# Designing a minibinder against a Tn5 transposase dimerisation domain

The target is a bacterial Tn5 transposase dimerisation domain-containing protein.

Target sequence: MFFHVLKNACKMEALQLSHMDRVERTLVLYMVVSWRIARLMRLGRTCPELDASLFFDADEIRSAYLLSKKPRPQTPPTLNQMIRLIASLGGFLGRKSDGEPGAKTLWIGLQRTLDAAATIQALRNEGA

Starting binder sequence: MTEEELLRRIMAELEARRDRYDEEDARSFRRLIVLKDRMIGGRASRATYREYQRILLLLWVNISDPEEDQDLTALLQEVVAALQKRIQ

Here is the predicted structure of the unmutated complex.
Amino acid sequence: MFFHVLKNACKMEALQLSHMDRVERTLVLYMVVSWRIARLMRLGRTCPELDASLFFDADEIRSAYLLSKKPRPQTPPTLNQMIRLIASLGGFLGRKSDGEPGAKTLWIGLQRTLDAAATIQALRNEGA
Amino acid sequence: MTEEELLRRIMAELEARRDRYDEEDARSFRRLIVLKDRMIGGRASRATYREYQRILLLLWVNISDPEEDQDLTALLQEVVAALQKRIQ
Repeated sequence: MFFHVLKNACKMEALQLSHMDRVERTLVLYMVVSWRIARLMRLGRTCPELDASLFFDADEIRSAYLLSKKPRPQTPPTLNQMIRLIASLGGFLGRKSDGEPGAKTLWIGLQRTLDAAATIQALRNEGA
Repeated sequence: MTEEELLRRIMAELEARRDRYDEEDARSFRRLIVLKDRMIGGRASRATYREYQRILLLLWVNISDPEEDQDLTALLQEVVAALQKRIQ
């Protein structure tokens, strides 16, 4: 029920972004990121061993590893590994007592990851 | 439970919750039916299982309630584990 409401708000972003003022665009973008975070948290807790590439594109995965200064693994990361990596970029320490990342650290880390991924995309497009 | 029995069971549980679907969810469910038939009919590739898994998970997250649907969530975890054997 909650995700259905949030998903519909995100669809409004796709339909109306070009006709919105700056404040409305900012609010829609927050809702899109919030919806993605809510989905990732639930999927990561329910099915942590999923291949992260089901939900993240290659530039997002590359960006998260670049920002964290960690080498990309030889095997694809799991969803849980990717979520924890992204959250670490937002301040998640990952100690055994910390459990799973909360929405705040994921929000901060995901914003950093998406910004870096957009930069990579822009650079690639200029070199095409 | 066999892979086919798991697939049949989760499709029935998703269908029982059709009153929760928006238009996109309904399209996803129709796609899941097509993919399931390919998997049961022996016409499935690794990509077939991967697409089914992705659509299944996205539909599940949209329509399920963490408190009301604990049995559906447990079944989902069994199905995902079985699918990963085909994908990996």

Every structure and binding outcome here is computed rather than measured.

## 1. F29Y

Problem: Does F29Y, which adds a hydroxyl to a ring in the binder's helix 2, change predicted affinity?

Solution: The candidate scores about level with its parent, the starting design, which stays in place. Neither phenylalanine nor tyrosine makes a lasting contact with the target, so the hydroxyl probably has nothing there to engage.

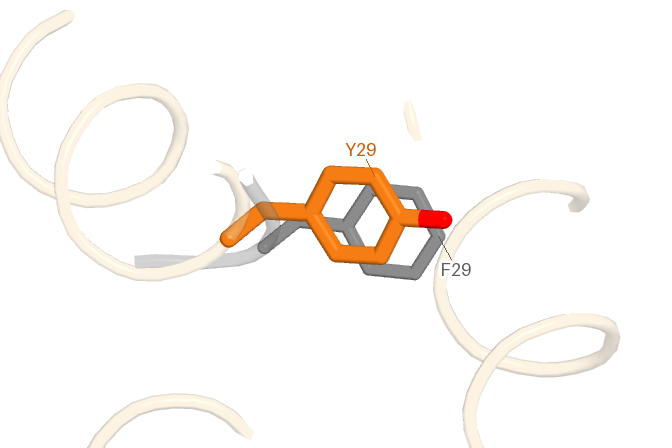
F29Y, with the old side chain gray and the new one orange; target residues, blue in these close-ups, are too distant to appear. Only one of the repeated predictions is pictured each time, with dashes for its possible hydrogen bonds; the description keeps to bonds found in a majority of the models.

## 2. L57F

Problem: What does L57F, an aromatic substitution in the binder's helix 3, do?

Solution: Computed binding goes down sharply, and the parent stays. L57 nestles against the target's hydrophobic L43, L50 and F55, whereas the candidate cannot be placed reliably. Phenylalanine is hydrophobic too, so the likely trouble is fitting its broad, rigid ring into that space.

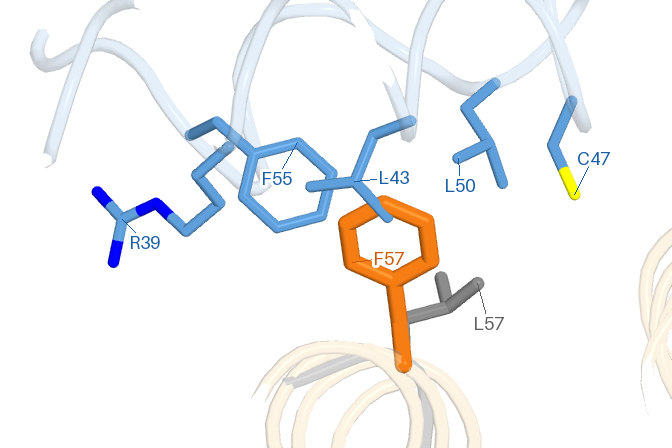
L57F laid onto the parent's pose, near the target's R39, L43, C47, L50 and F55.

## 3. V80T

Problem: How does V80T, trading a methyl for a hydroxyl in helix 4, fare?

Solution: The modelled interface improves, and this candidate becomes the parent. V80 touches the target's C47, while the similarly shaped T80 leans on its L50, as binder Q84 now does too. Binder R50 and V61 gain hydrogen bonds involving the target's S53 and R42, but respectively lose a salt bridge to D51 and packing against R42. The benefit may come from this resettling, since the new hydroxyl shows no bond to the target.

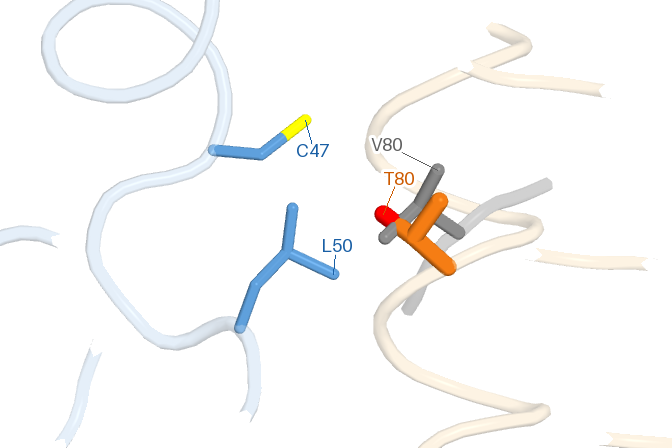
V80T beside the target's C47 and L50.

## 4. V61S

Problem: What happens with V61S, a small polar substitution in helix 3?

Solution: Predicted affinity falls steeply, so the parent is kept. V61 fits against the target's F3, R39 and L43 and makes a backbone hydrogen bond to R42. Serine only grazes F3, R39 and R42. Binder N62 picks up the target's K7, while binder I87 loses its L54. Valine's nonpolar bulk seems to fill a space that serine leaves open.

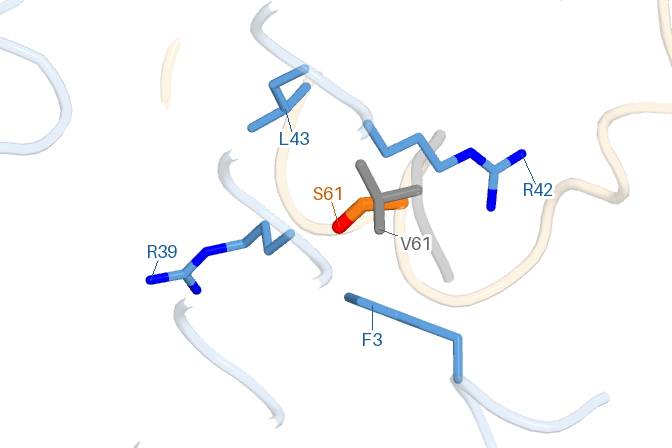
V61S among the target's F3, R39, R42 and L43.

## 5. E24D, L57I and T80V

Problem: How do E24D in helix 2, L57I in helix 3 and the reversion T80V in helix 4 combine?

Solution: The candidate is far inferior by the score and is dropped. The parent's E24 forms salt bridges with the target's K7 and K11, L57 meets L43, L50 and F55, and T80 meets L50. The candidate has no dependable modelled position. Isoleucine's branch near the backbone may fit poorly, and T80V undoes an earlier gain, but the effects cannot be separated.

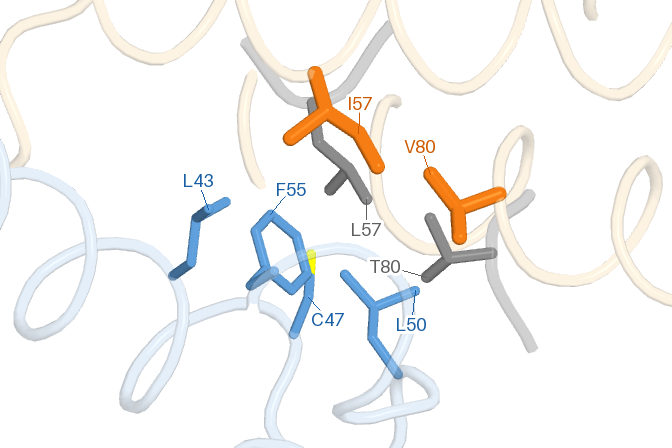
L57I and T80V with the target's L43, C47, L50 and F55.

## 6. E24D, L57A and L76F

Problem: How do E24D in helix 2, L57A in helix 3 and L76F in helix 4 combine?

Solution: This candidate outperforms the parent in silico, and all three substitutions carry forward. D24 keeps the salt bridge to the target's K11 but lets go of K7. A57 retains L43 and F55 while releasing L50, which binder Q53 now touches. F76 spans the target's L43, T46 and C47, where leucine reached only C47.

Binder R50 also regains its salt bridge to the target's D51, though some contacts elsewhere disappear. Shrinking one side chain while enlarging another may fit the surface around L43 better, but no single substitution can take the credit.

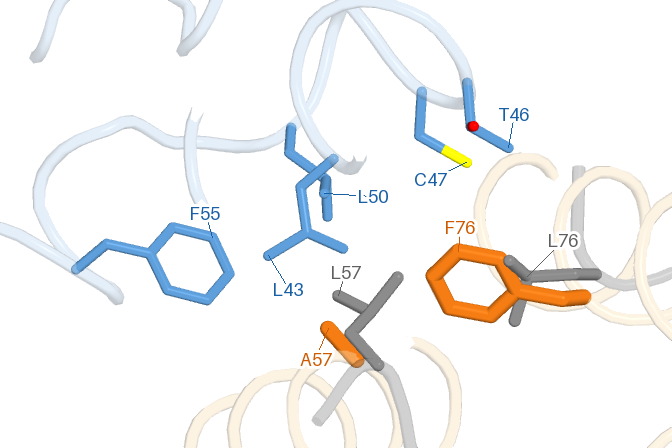
L57A and L76F with the target's L43, T46, C47, L50 and F55.

## 7. R54M, A57Y and S64A

Problem: What follows from R54M and A57Y in helix 3, with S64A in the next loop?

Solution: The modelled interface deteriorates badly, leaving the parent in place. In the parent, R54 hydrogen-bonds to the backbone of the target's L54, S64 bonds to R42, and A57 sits against L43 and F55. No trustworthy arrangement emerges for the candidate. Crowding by tyrosine would echo L57F, although losing the polar side chains could also contribute.

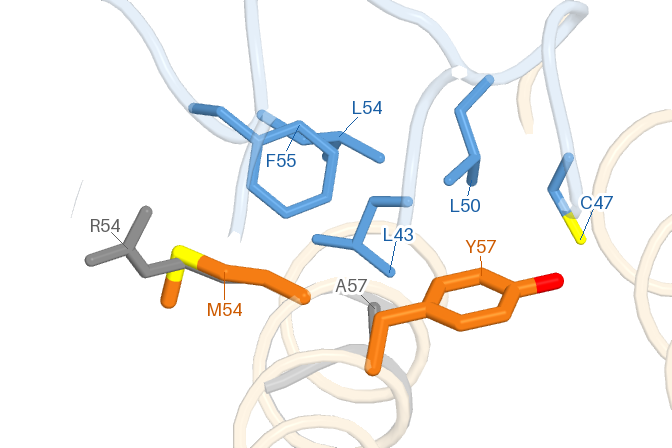
A57Y and R54M laid onto the parent's pose, near the target's L43, C47, L50, L54 and F55.

## 8. L58A, Q84A and I87A

Problem: What is the effect of L58A in helix 3 with Q84A and I87A in helix 4?

Solution: Computed binding goes down, and the parent remains. L58 lies against the target's R39 and F55, but alanine merely brushes R39. A84 loses glutamine's hydrogen bond to the target's E49 backbone, and A87 gives up a faint contact with D51. Reduced hydrophobic coverage is a plausible cause, though this combination does not isolate it.

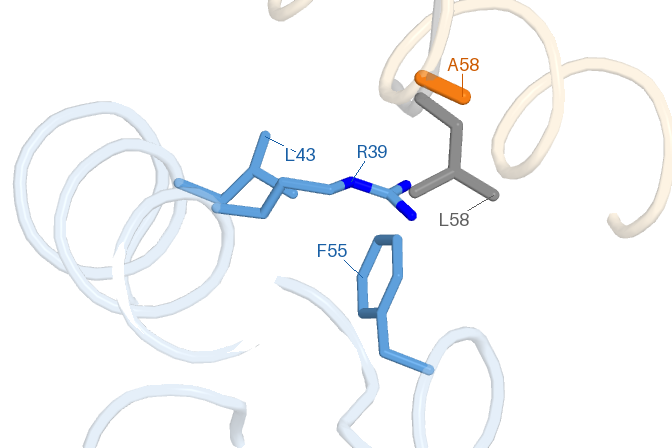
L58A near the target's R39, L43 and F55.

## 9. E68D

Problem: Does E68D, shortening an acidic side chain in the loop between helices 3 and 4, matter?

Solution: Predicted affinity is essentially unchanged, and the parent stays. Neither residue engages the target consistently, and the negative charge is preserved, so the interface probably experiences little difference.

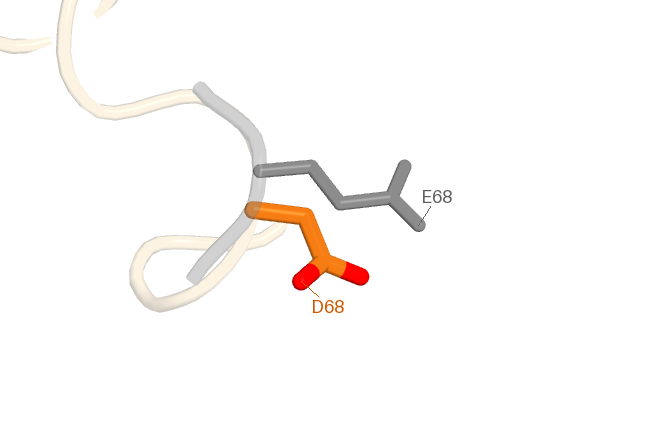
E68D, with no target residue near enough to draw.

## 10. Q77K

Problem: How does Q77K, adding a positive charge to helix 4, compare?

Solution: It performs much like the parent in silico and is not adopted. Q77 rests against the target's T46 and C47 and hydrogen-bonds to the T46 backbone. Lysine loses the bond but keeps the packing, presumably through its long carbon chain. That hydrogen bond therefore looks dispensable.

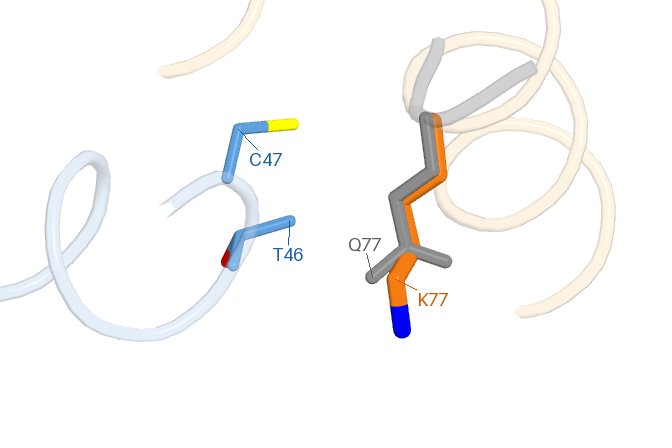
Q77K beside the target's T46 and C47.

## 11. A57G, D65N and I87L

Problem: What comes of A57G in helix 3, D65N in the following loop and I87L in helix 4?

Solution: Predicted affinity drops a long way, and the parent is retained. The candidate's placement is too uncertain to read contacts from. In the parent, D65 and I87 only skim the target's R42 and D51, respectively, while A57 contacts L43 and F55. Glycine removes that methyl group and tends to destabilise helices, making it a suspect, though an unproven one.

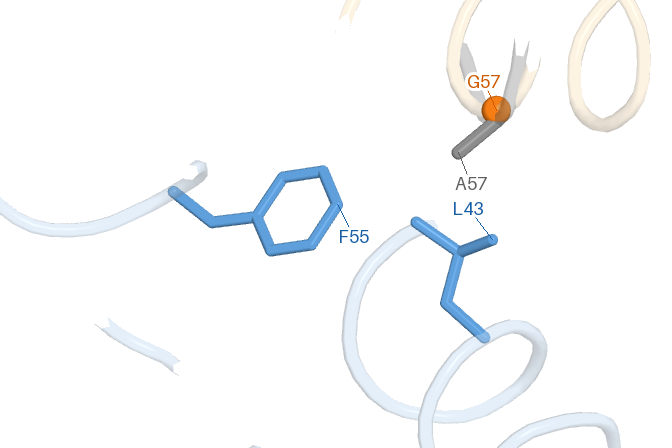
A57G laid onto the parent's pose, by the target's L43 and F55.

## 12. A57M

Problem: What does A57M alone, a long, flexible side chain in helix 3, do?

Solution: The candidate is inferior by the score, so alanine stays. Methionine keeps the target's L43 and F55 and adds its L54. However, binder L58 loses the target's F55, Q77 loses C47, and T80 loses L50. The extra bulk seems to be accommodated at the neighbours' expense.

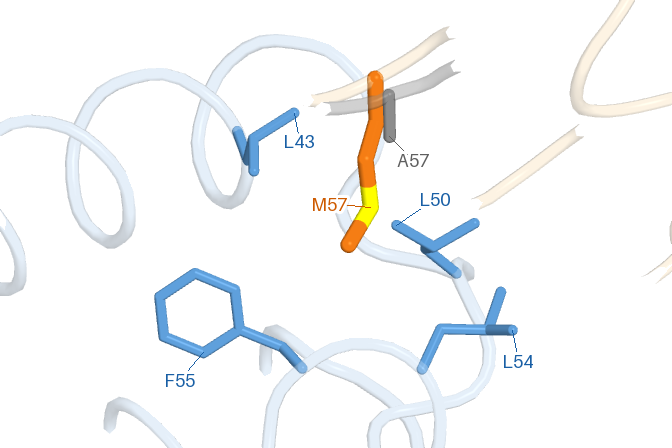
A57M with the target's L43, L50, L54 and F55.

## 13. D24E, F76W and Q84N

Problem: How does the reversion D24E in helix 2 fare alongside F76W and Q84N in helix 4?

Solution: The candidate underperforms heavily in silico and is set aside. E24 still pairs with the target's K11, but W76 touches only C47, losing L43 and T46, and the shorter N84 lacks the bond to E49. Binder A57 and W60 also lose the target's L43, and W60 loses R42. Tryptophan may disturb this shared packing, although it is not tested alone.

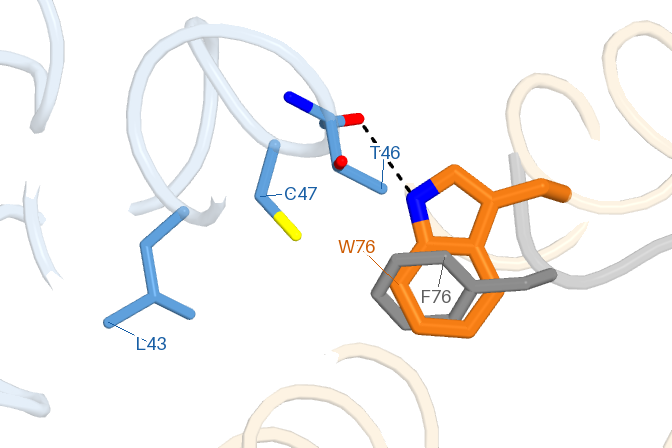
F76W near the target's L43, T46 and C47.

## 14. N62Y, S64D and P66S

Problem: What happens with N62Y in helix 3, plus S64D and P66S in the adjoining loop?

Solution: Computed binding goes down steeply, and the parent holds. Its N62 lightly touches the target's H4, W35 and R39, while S64 hydrogen-bonds to R42 and P66 rests against it. The candidate finds no convincing docking position, even with an acid introduced near that arginine. Tyrosine's bulk or a loop loosened by losing proline could be responsible.

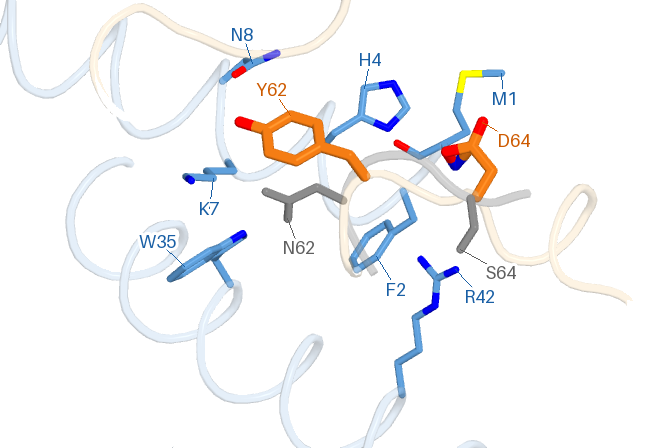
N62Y and S64D with nearby target residues, including H4, W35 and R42.

## 15. S64N

Problem: What does S64N, a larger neutral polar residue in that loop, change?

Solution: The modelled interface is about as good as before, and the parent is kept. Asparagine preserves the backbone hydrogen bond to the target's R42 but loses serine's side-chain bond. Elsewhere, binder D22 gains contact with the target's K7, and Q84 loses its bond to E49. The backbone interaction may be what counts at position 64.

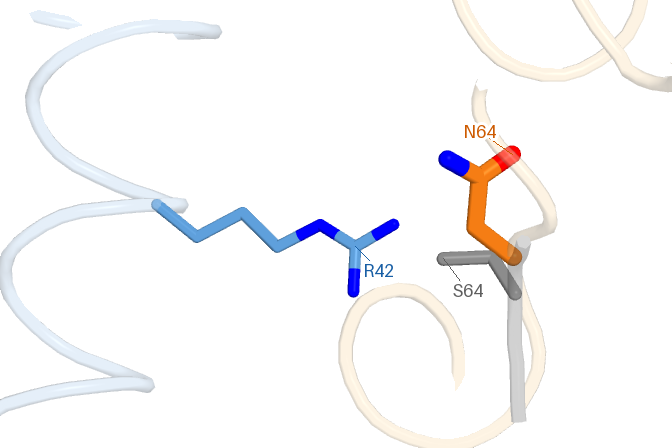
S64N next to the target's R42.

## 16. W60H

Problem: How does W60H, a smaller, more polar ring in helix 3, perform?

Solution: Predicted affinity falls dramatically, so tryptophan stays. W60 spreads across the target's R42, L43 and T46, while the histidine candidate cannot be positioned with confidence. This lone substitution suggests that tryptophan's broad, largely nonpolar face is an anchor histidine cannot supply.

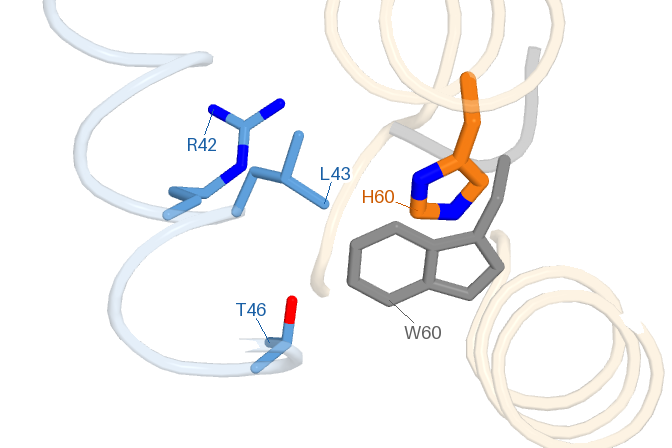
W60H with the target's R42, L43 and T46.

## 17. D25V, N62H and Q77L

Problem: What do D25V in helix 2, N62H in helix 3 and Q77L in helix 4 do together?

Solution: By the score, the candidate is much inferior, and the parent continues. No reliable complex is predicted. The parent's D25 has no persistent target contact, N62 makes only glancing ones, and Q77's hydrogen bond to the target's T46 already looks optional. The contacts do not explain so large a loss.

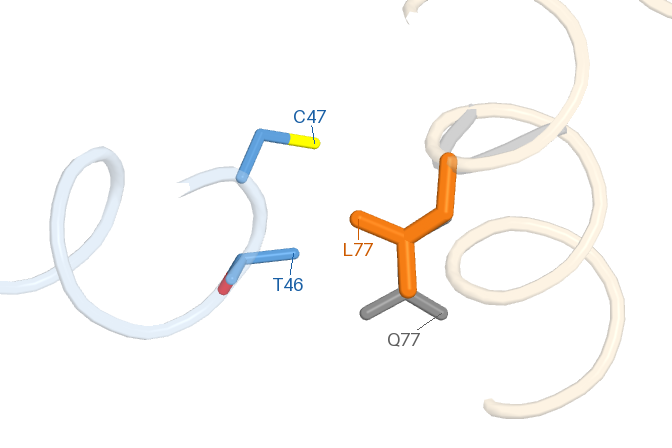
Q77L laid onto the parent's pose, beside the target's T46 and C47.

## 18. R20P, D22P and R50K

Problem: What results from R20P in helix 1, D22P in the next loop and R50K in helix 3?

Solution: The modelled interface deteriorates greatly, and the parent stays. Lysine keeps R50's contact with the target's L54 but loses the D51 salt bridge and S53 hydrogen bond. Binder S64 also loses a bond to the target's R42. R20 and D22 have little or no target contact, and the prolines have no stable ones. Both arginine's lost bonds and backbone strain from proline may contribute.

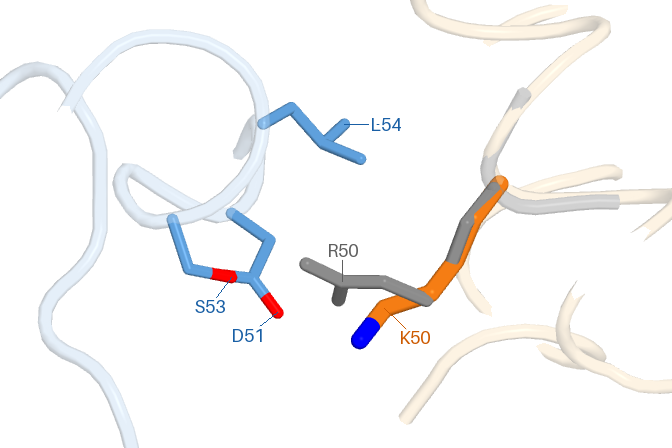
R50K by the target's D51, S53 and L54.

## What this target wants

The best design is candidate 6, carrying E24D, L57A, L76F and V80T. It is far superior to the start by the score, with a confidently predicted interface.

Final binder sequence: MTEEELLRRIMAELEARRDRYDEDDARSFRRLIVLKDRMIGGRASRATYREYQRILALLWVNISDPEEDQDLTALFQEVTAALQKRIQ

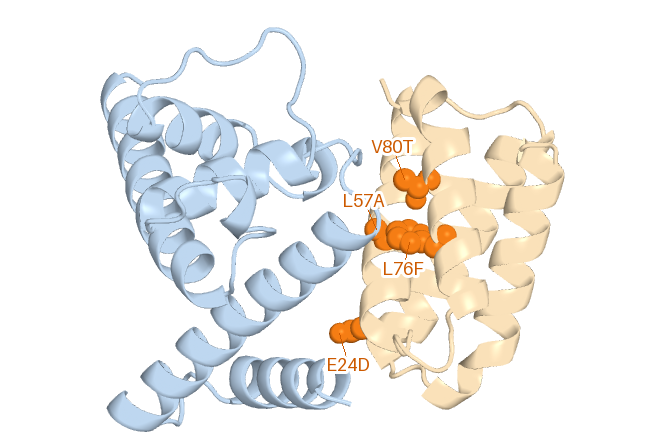
The final complex, with the target pale blue, the binder pale orange and side chains that differ from the start as orange spheres.

The predictions favor close nonpolar packing by binder helices 3 and 4 around the target's R39, R42, L43, T46, C47, L50 and F55. Single substitutions support a broad aromatic at binder position 60, a compact hydrophobe at 61 and threonine at 80. Combined substitutions point, less firmly, to leucine at 58 and to alanine at 57 paired with phenylalanine at 76.

Around this core, the favored model pairs binder D24 with the target's K11, and binder R50 with its D51 and S53. Binder R54 bonds to the target's L54 backbone, and the backbone at binder position 64 bonds to R42. There is some latitude at binder positions 29, 64, 68 and 77.

The predictions argue against shrinking W60 or V61 to polar residues, and against aromatics or methionine at 57. Glycine at 57, tryptophan at 76 and lysine at 50 also warrant caution, although each appears only alongside other substitutions.